Designing a minibinder against a PD(D/E)XK endonuclease domain

The target was a PD(D/E)XK endonuclease domain-containing protein from Tsarbombavirus BCP78, and the sequence used may represent just one domain of it.

Target sequence: MMTPIQKGNIGVGMAIGYYTSKGYNVSIPLNDNQDYDLIADINNELKKVQVKTSLATSDNGMYQVYLRTITSSTTGVKKIKNFQDSTVDYLFVATGSGTMYQIPKDVVTQKNQLSLTAKYDCYKVGFMSIS

The site combined a helical surface near the target's N-terminus with a neighbouring strand at its C-terminus. The starting design, an 84-residue minibinder, faced it with a beta sheet.

Starting binder sequence: SVEEEAEKALKELRERAEKKGENAYVFEFILEGGPPAYAVMLQDKKDPDKQKVYVAKSEDASSAEEAKRELVELLRELLEELER

Backbone model:
């Protein structure tokens, strides 16, 4: 069983494994101040990818993806990061059931969170398990 | 069987990784049009952002058994790396 820290950090590793397994080169930014988690070279086009994990369903049985995060700085000023303000090409989501999605940014119209309903089935790219 | 070999190699890899303060995971990817693909991740326990991801040579595999064999080879290579 993974701790909350392990859950949060394993998603990028899953995405690296996915893209590399497809034969795409992956680049990771050295500084953690970008609005993307990795760049995938897909058919000679560099694509910015933001990675999210959704490990448990909500009360309605759907995996939820949070698109707006609020953090506090050491000075007490809240920082709000919105997915809609990002410059990424794709939102990559790995769910607790193992289903992986690659969702184009322009398909994601929600501001705060996205429920992975059947509307997004066409963006499933595969299945993953961890042991 | 290849499944038993993989389980044994993974168990050994985890034991060796533990001594070096790392977690070890195997990812199995079910992708369209081919056998499964496998990757192994070694993750630093104190700095989880320090991750090394190794992908098995599944492109040479024509079957699930061959893909799992490539995973076993990768796990054994990583075991040798960690024995140092």
């Amino acid at each position: 069983m993974m701790t909350p820290i392990q859950k949060g950090n394993i998603g990028v590793g899953m995405a690296i494994g996915y893209y590399t397994s497809k034969g795409y080169n992956v680049s990771i930014p050295l500084n953690d101040n970008q609005d993307y988690d990795l760049i995938a070279d897909i058919n000679n086009e560099l694509k910015k990818v933001q990675v999210k994990t959704s490990l448990a369903t909500s009360d309605n049985g759907m995996y939820q993806v949070y698109l707006r995060t609020i953090t506090s700085s050491t000075t007490g000023v809240k920082k709000i990061k919105n997915f809609q303000d990002s410059t990424v090409d794709y939102l990559f989501v790995a769910t607790g059931s193992g289903t992986m999605y690659q969702i184009p940014k322009d398909v994601v119209t929600q501001k705060n969170q996205l429920s992975l309903t059947a509307k997004y089935d066409c963006y499933k790219v595969g299945f993953m398990s961890i042991s | 069987s290849v499944e038993e070999e993989a389980e044994k190699a993974l168990k050994e890899l985890r034991e060796r990784a533990e001594k070096k303060g790392e977690n070890a995971y195997v990812f199995e990817f079910i992708l369209e049009g081919g056998p499964p693909a496998y990757a192994v991740m070694l993750q630093d326990k104190k700095d989880p952002d320090k991750q090394k991801v190794y992908v098995a040579k599944s492109e040479d595999a024509s079957s699930a058994e061959e893909a799992k064999r490539e995973l076993v080879e990768l796990l054994r290579e990583l075991l040798e790396e960690l024995e140092r």

The binder's first strand paired with target Phe127, Ser129 and Ser131 through backbone hydrogen bonds, while side chains from across the sheet rested on the target helix. Every structure and outcome here was computed, and none rests on a binding measurement. Each mutant was made from, and compared with, the best design so far, called the baseline. All substitutions were in the binder.

Mutant 1. Tyr25Met/Val53Pro changed two strands at once. Tyr25 had lain against target Ile10 and Ile130, and Val53 against target Gly13 and Ile16. The modelled interface deteriorated sharply, and the binder could no longer be placed reliably. Proline lacks the backbone NH used in strand pairing and may have disrupted the sheet, although losing the tyrosine ring could also have mattered.

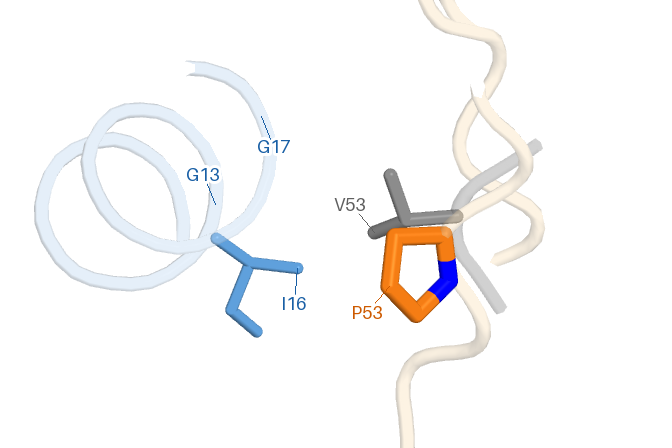
Val53Pro beside target Gly13, Ile16 and Gly17, with the old side chain in gray, the new one in orange and target residues in blue. These views use one predicted model apiece and draw its polar contacts as dashes; the description keeps to bonds found in a majority of the models.

Mutant 2. In Phe29Gln/Asp49Thr, the phenylalanine had nestled among target Gly17, Tyr18, Met100 and Met128, whereas the loop aspartate had only grazed target Asn9. A severe deterioration of the modelled interface followed, leaving the binding arrangement uncertain. Putting a polar amide into a largely hydrophobic hollow was the likelier cause, but the two substitutions were not tested separately.

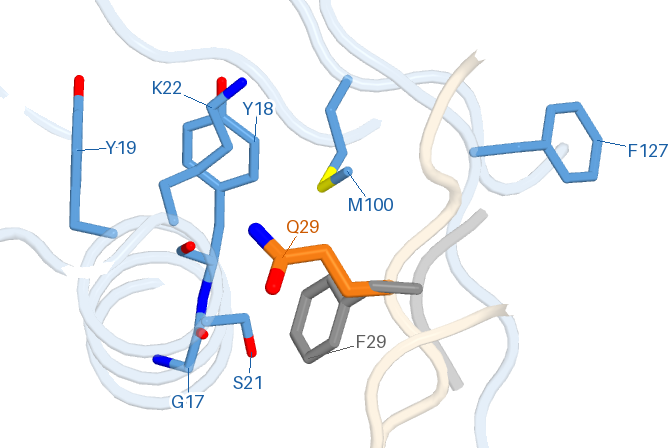
Phe29Gln overlaid on the baseline's pose, near target Gly17, Tyr18, Met100 and Phe127.

Mutant 3. Phe29Val/Val55Leu replaced the same ring, along with a third-strand valine that had touched target Thr20. The modelled interface deteriorated greatly, and no dependable pose emerged. Valine is hydrophobic but was probably too short to fill the space left by phenylalanine; the larger leucine may have added to the trouble.

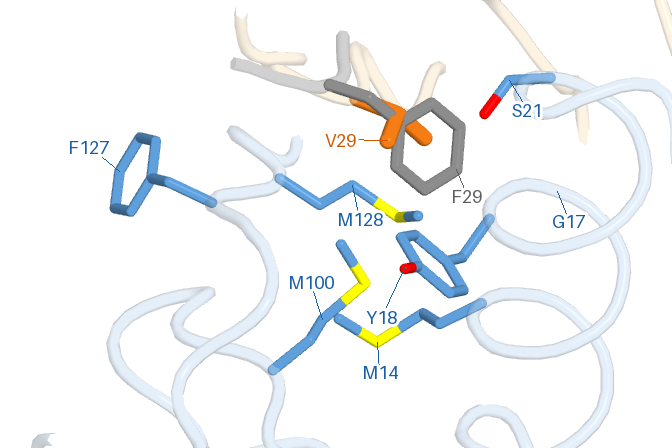
Phe29Val among target Gly17, Tyr18, Met100 and Met128.

Mutant 4. Asp49Lys reversed the charge of the loop residue that had brushed target Asn9. The modelled interface improved, and this mutant became the baseline. Lys49 formed a salt bridge with target Asp32. A long, positive side chain presumably suited this acidic neighbour better than a short, negative one.

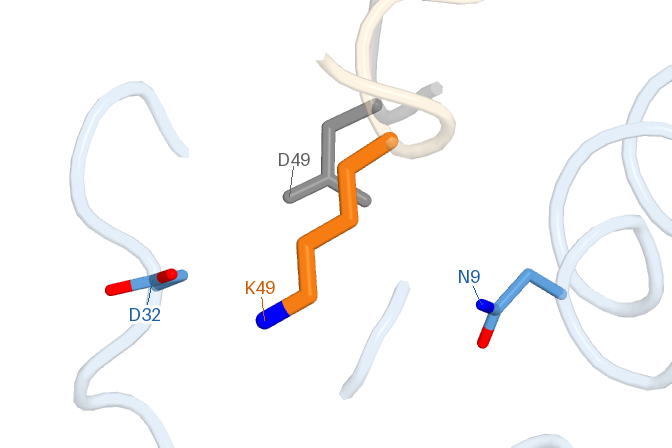
Asp49Lys with target Asn9 and Asp32.

Mutant 5. Leu31Phe/Gly34Glu altered the loop after the first strand, where Leu31 had touched target Tyr18 and Gly34 had made no lasting contact. The result was an improved modelled interface, and both substitutions were carried forward. Phe31 lay against target Tyr18 and Lys22, while Glu34 formed a salt bridge with that same lysine. Lysine offers a hydrocarbon stem for packing and a charged tip for pairing, so both substitutions could have helped, in proportions this mutant could not reveal.

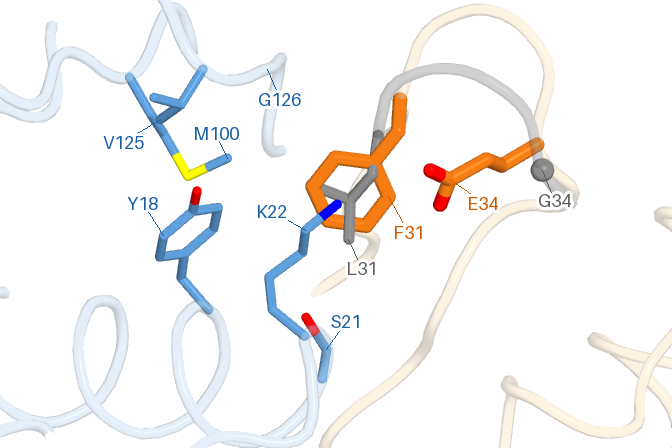
Leu31Phe/Gly34Glu near target Tyr18, Ser21, Lys22 and Met100.

Mutant 6. Phe31Leu/Gln51Ala exchanged the ring beside target Tyr18 and Lys22 and shortened a third-strand glutamine that had hydrogen-bonded to the backbone of target Asn9 and Gly13. The modelled interface deteriorated markedly. Leu31 retained only Tyr18, and Ala51 scarcely reached Asn9. Elsewhere, binder Val53 lost target Gly13, while binder Phe29 gained target Met14. Trimming side chains at both ends of the helical site probably removed too much contact.

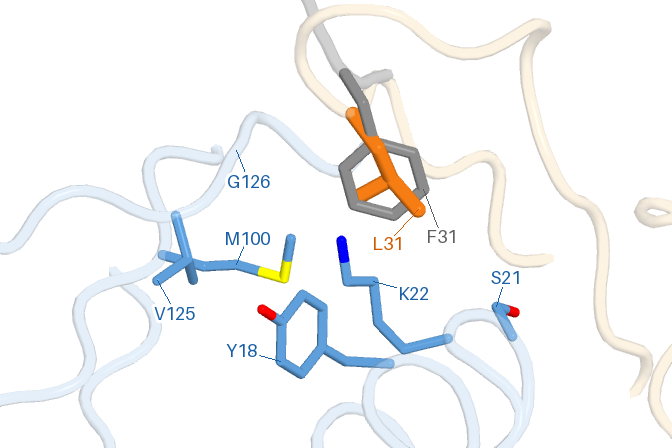
Phe31Leu beside target Tyr18, Ser21 and Lys22.

Mutant 7. Glu28Lys reversed a first-strand charge. The glutamate had engaged target Ser129 through both backbone pairing and a side-chain hydrogen bond. The modelled interface was essentially unchanged, so the baseline stood. Lys28 kept only the backbone pairing, and binder Tyr25 gained a hydrogen bond to target Gln6. The lost bond was apparently either minor or compensated.

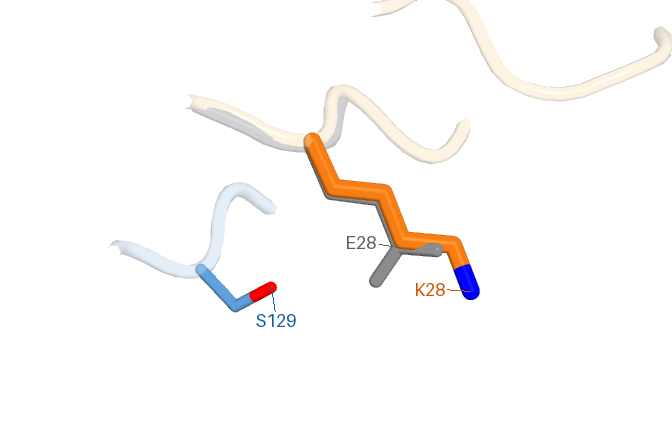
Glu28Lys opposite target Ser129.

Mutant 8. Phe31His put a different ring where phenylalanine had met target Tyr18 and Lys22. With this single substitution, the modelled interface deteriorated. His31 reached both partners, but binder Val55 lost a contact with target Ser21. A smaller, more polar ring probably packed less effectively, which suggested that side chains touching the same residues need not contribute equally.

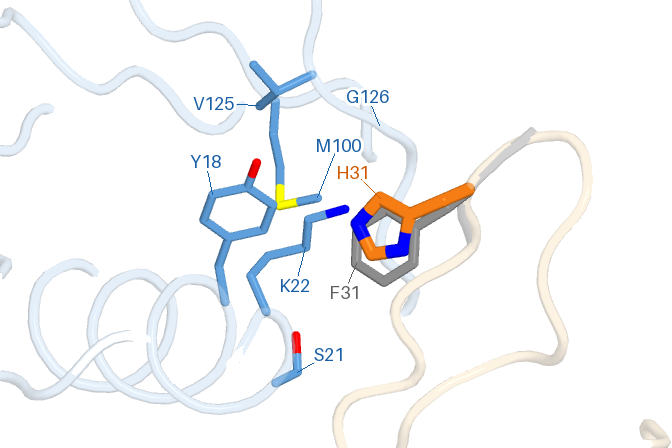
Phe31His alongside target Tyr18, Ser21 and Lys22.

Mutant 9. Ala39Met lengthened a second-strand residue that had only just reached target Gly17. The modelled interface deteriorated. Met39 settled against Gly17, binder Phe31 gained target Ser21, and binder Met41 gained target Gly13 as binder Phe27 lost it. The added contacts did not explain the result, though the reshuffling suggested that methionine had crowded an already well-filled region.

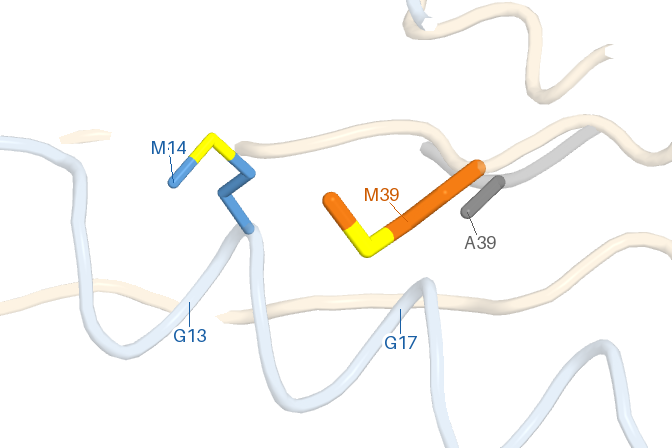
Ala39Met facing target Gly13, Met14 and Gly17.

Mutant 10. Ile30Thr/Gln51Ile replaced an isoleucine that had both paired with and leaned on target Phe127, plus the glutamine bonded to the backbone of target Asn9 and Gly13. The modelled interface held about level, and neither substitution was kept. Thr30 preserved only the backbone pairing, binder Glu28 lost its side-chain bond to target Ser129, and Ile51 met target Val12. Hydrophobic contact at position 51 may have made up for the losses.

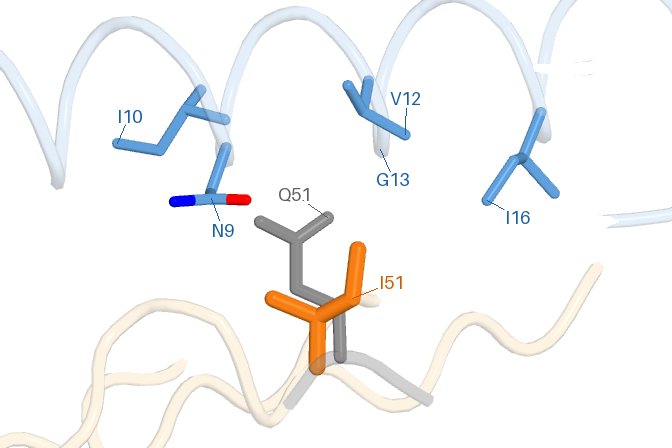
Gln51Ile near target Asn9, Val12, Gly13 and Ile16.

Mutant 11. Asp60Gly removed a loop side chain that had no persistent target partner. No appreciable change in the modelled interface resulted, and the baseline was retained. Glycine found no partner either, consistent with a position outside the binding surface.

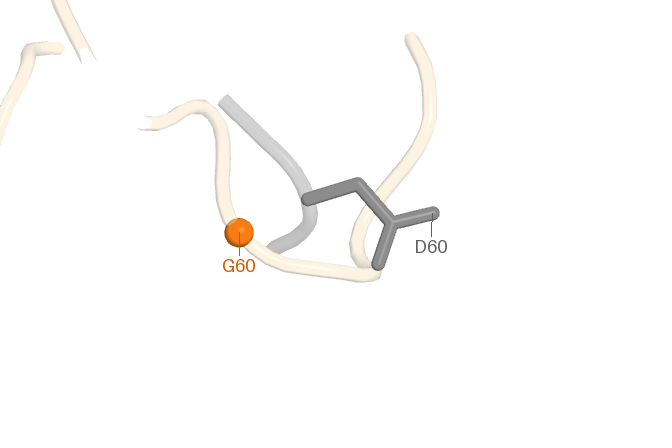
Asp60Gly, with no target residue close enough to draw.

Mutant 12. Phe29Leu/Val55Glu replaced the ring seated among target Gly17, Tyr18, Met100 and Met128, and the valine resting on target Thr20 and Ser21. Here the modelled interface deteriorated. Leu29 kept only Tyr18 and Met128, and Glu55 only Thr20. Binder Phe31 gained target Ser21, but the salt bridge between binder Glu34 and target Lys22 disappeared. Incomplete filling of the hollow would fit all the replacements tried at position 29, although each came with a second substitution that could share the blame.

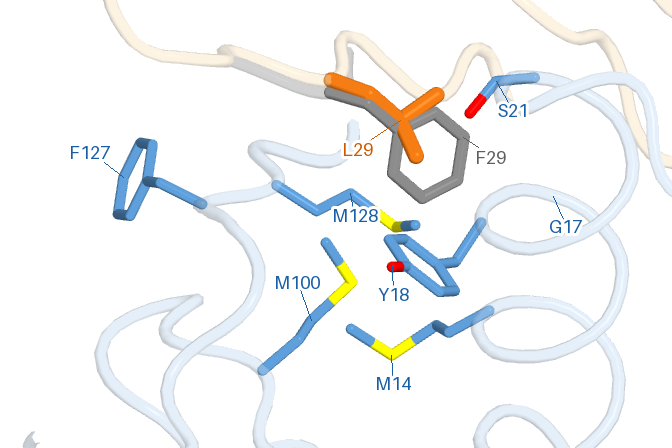
Phe29Leu among target Gly17, Tyr18, Met100 and Met128.

Mutant 13. Gln51Phe exchanged the amide bonded to the backbone of target Asn9 and Gly13 for an aromatic ring. The modelled interface improved, making this the new baseline. Phe51 spread across target Asn9, Val12 and Ile16. Binder Met41 also picked up target Gly13, and binder Pro48 picked up target Ile5 and Gln6. Broad packing on the helix probably outweighed the lost hydrogen bonds, with phenylalanine covering surface that alanine and isoleucine had not reached.

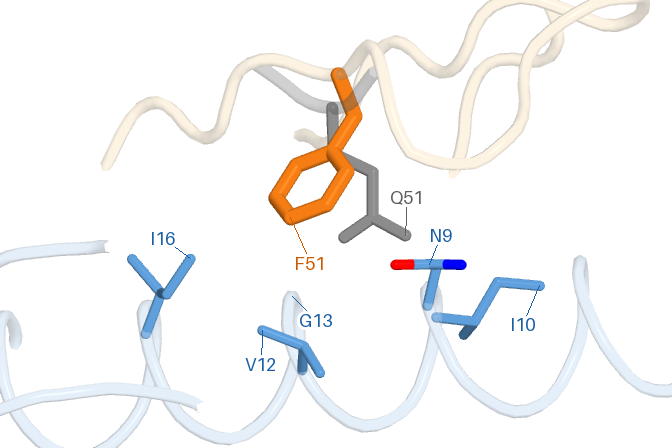
Gln51Phe beside target Asn9, Val12, Gly13 and Ile16.

Mutant 14. Glu28Lys/Ser58Ala combined the charge reversal opposite target Ser129 with a change to a loop serine that had no regular target contact. The modelled interface stayed much the same, and the mutant was set aside. Lys28 again kept the backbone pairing without the side-chain bond, while Ala58 remained uninvolved. Position 28 seemed to contribute mainly through its backbone.

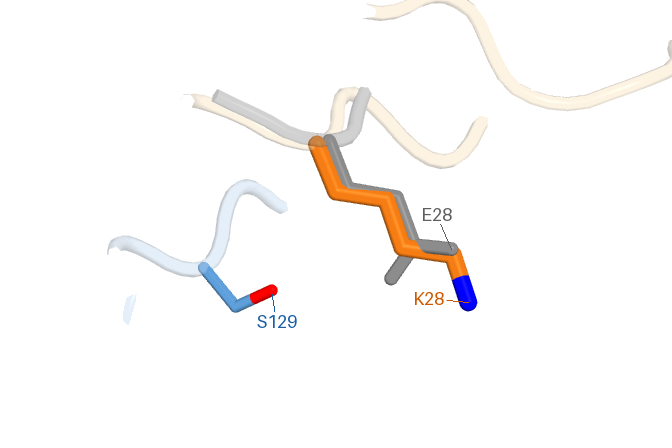
Glu28Lys next to target Ser129.

Mutant 15. Val72Ile enlarged a residue in the binder's second helix that had not steadily engaged the target. This left the modelled interface about where it was, and the baseline kept its valine. Ile72 made no lasting target contact either, so this conservative change probably had little means of influencing the site.

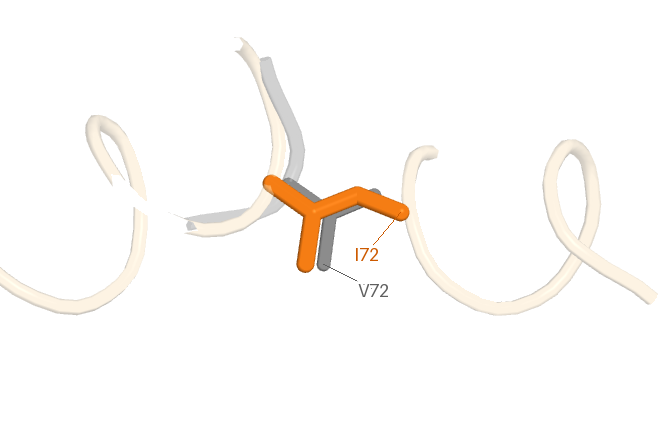
Val72Ile, with no target residue within drawing range.

Mutant 16. In Arg16Val/Ile30Glu, the first-helix arginine had lacked a stable target contact, while the isoleucine had met target Phe127 through backbone pairing and packing. The modelled interface neither improved nor deteriorated appreciably, and the baseline stood. Val16 stayed out of the interface and Glu30 maintained both interactions, though binder Glu28 lost its side-chain bond to target Ser129. As with threonine earlier, the preserved backbone pairing may explain the tolerance at position 30.

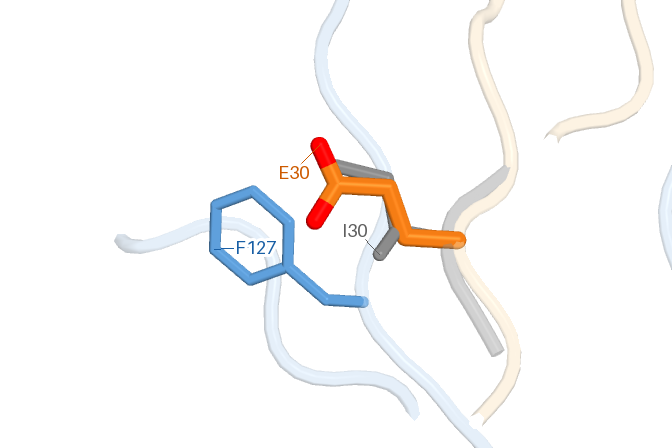
Ile30Glu beside target Phe127.

Mutant 17. Lys45Tyr placed an aromatic residue in a loop where lysine had made no sustained target contact. The modelled interface was effectively unaltered, and the substitution was not adopted. Tyr45 likewise found no steady partner, presumably because it lay too far from any surface it could cover.

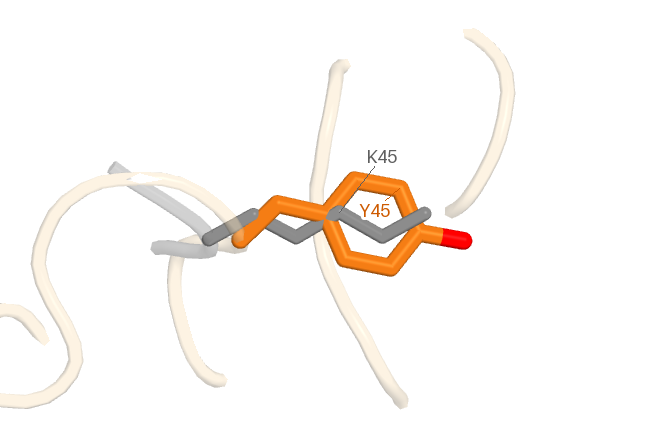
Lys45Tyr, with no target residue near enough to show.

The best design overall was mutant 13, which carried Leu31Phe/Gly34Glu/Asp49Lys/Gln51Phe relative to the start. Its modelled interface was greatly improved over the original and was predicted with confidence.

Final binder sequence: SVEEEAEKALKELRERAEKKGENAYVFEFIFEGEPPAYAVMLQDKKDPKKFKVYVAKSEDASSAEEAKRELVELLRELLEELER

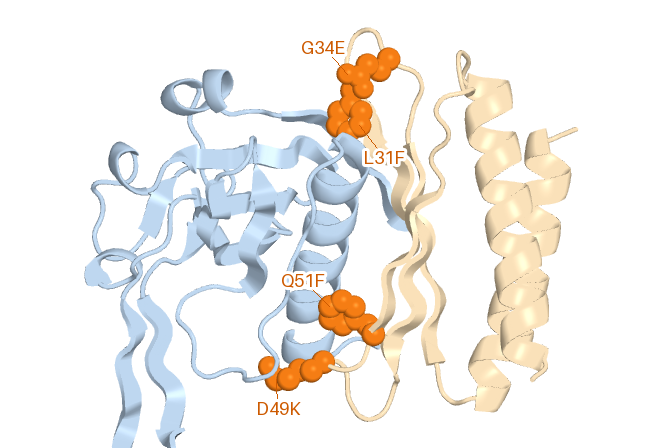
The whole final complex, with the target in pale blue, the binder in pale orange and side chains that differ from the start as orange spheres.

For this target, the predictions favored a binder strand whose Val26, Glu28 and Ile30 backbones paired with target Ser131, Ser129 and Phe127, with some freedom of side chain at positions 28 and 30. Binder Tyr25, Phe27 and Phe29 formed an aromatic row against the target's helix and strand, supported on the helix by Met41, Val53 and Val55. Around that core, the predictions favored phenylalanine at binder position 31, against target Tyr18 and Lys22, and at position 51, across target Asn9, Val12 and Ile16. Complementary charges completed the rim: binder Lys49 for target Asp32 and, though never tested alone, binder Glu34 for target Lys22.

The predictions argued against histidine at binder position 31 and methionine in place of the small Ala39. With less certainty, because the substitutions came in pairs, they also disfavored smaller or polar replacements for Phe29, alanine at position 51 and proline within the third strand. Substitutions away from the contact surface brought no predicted benefit.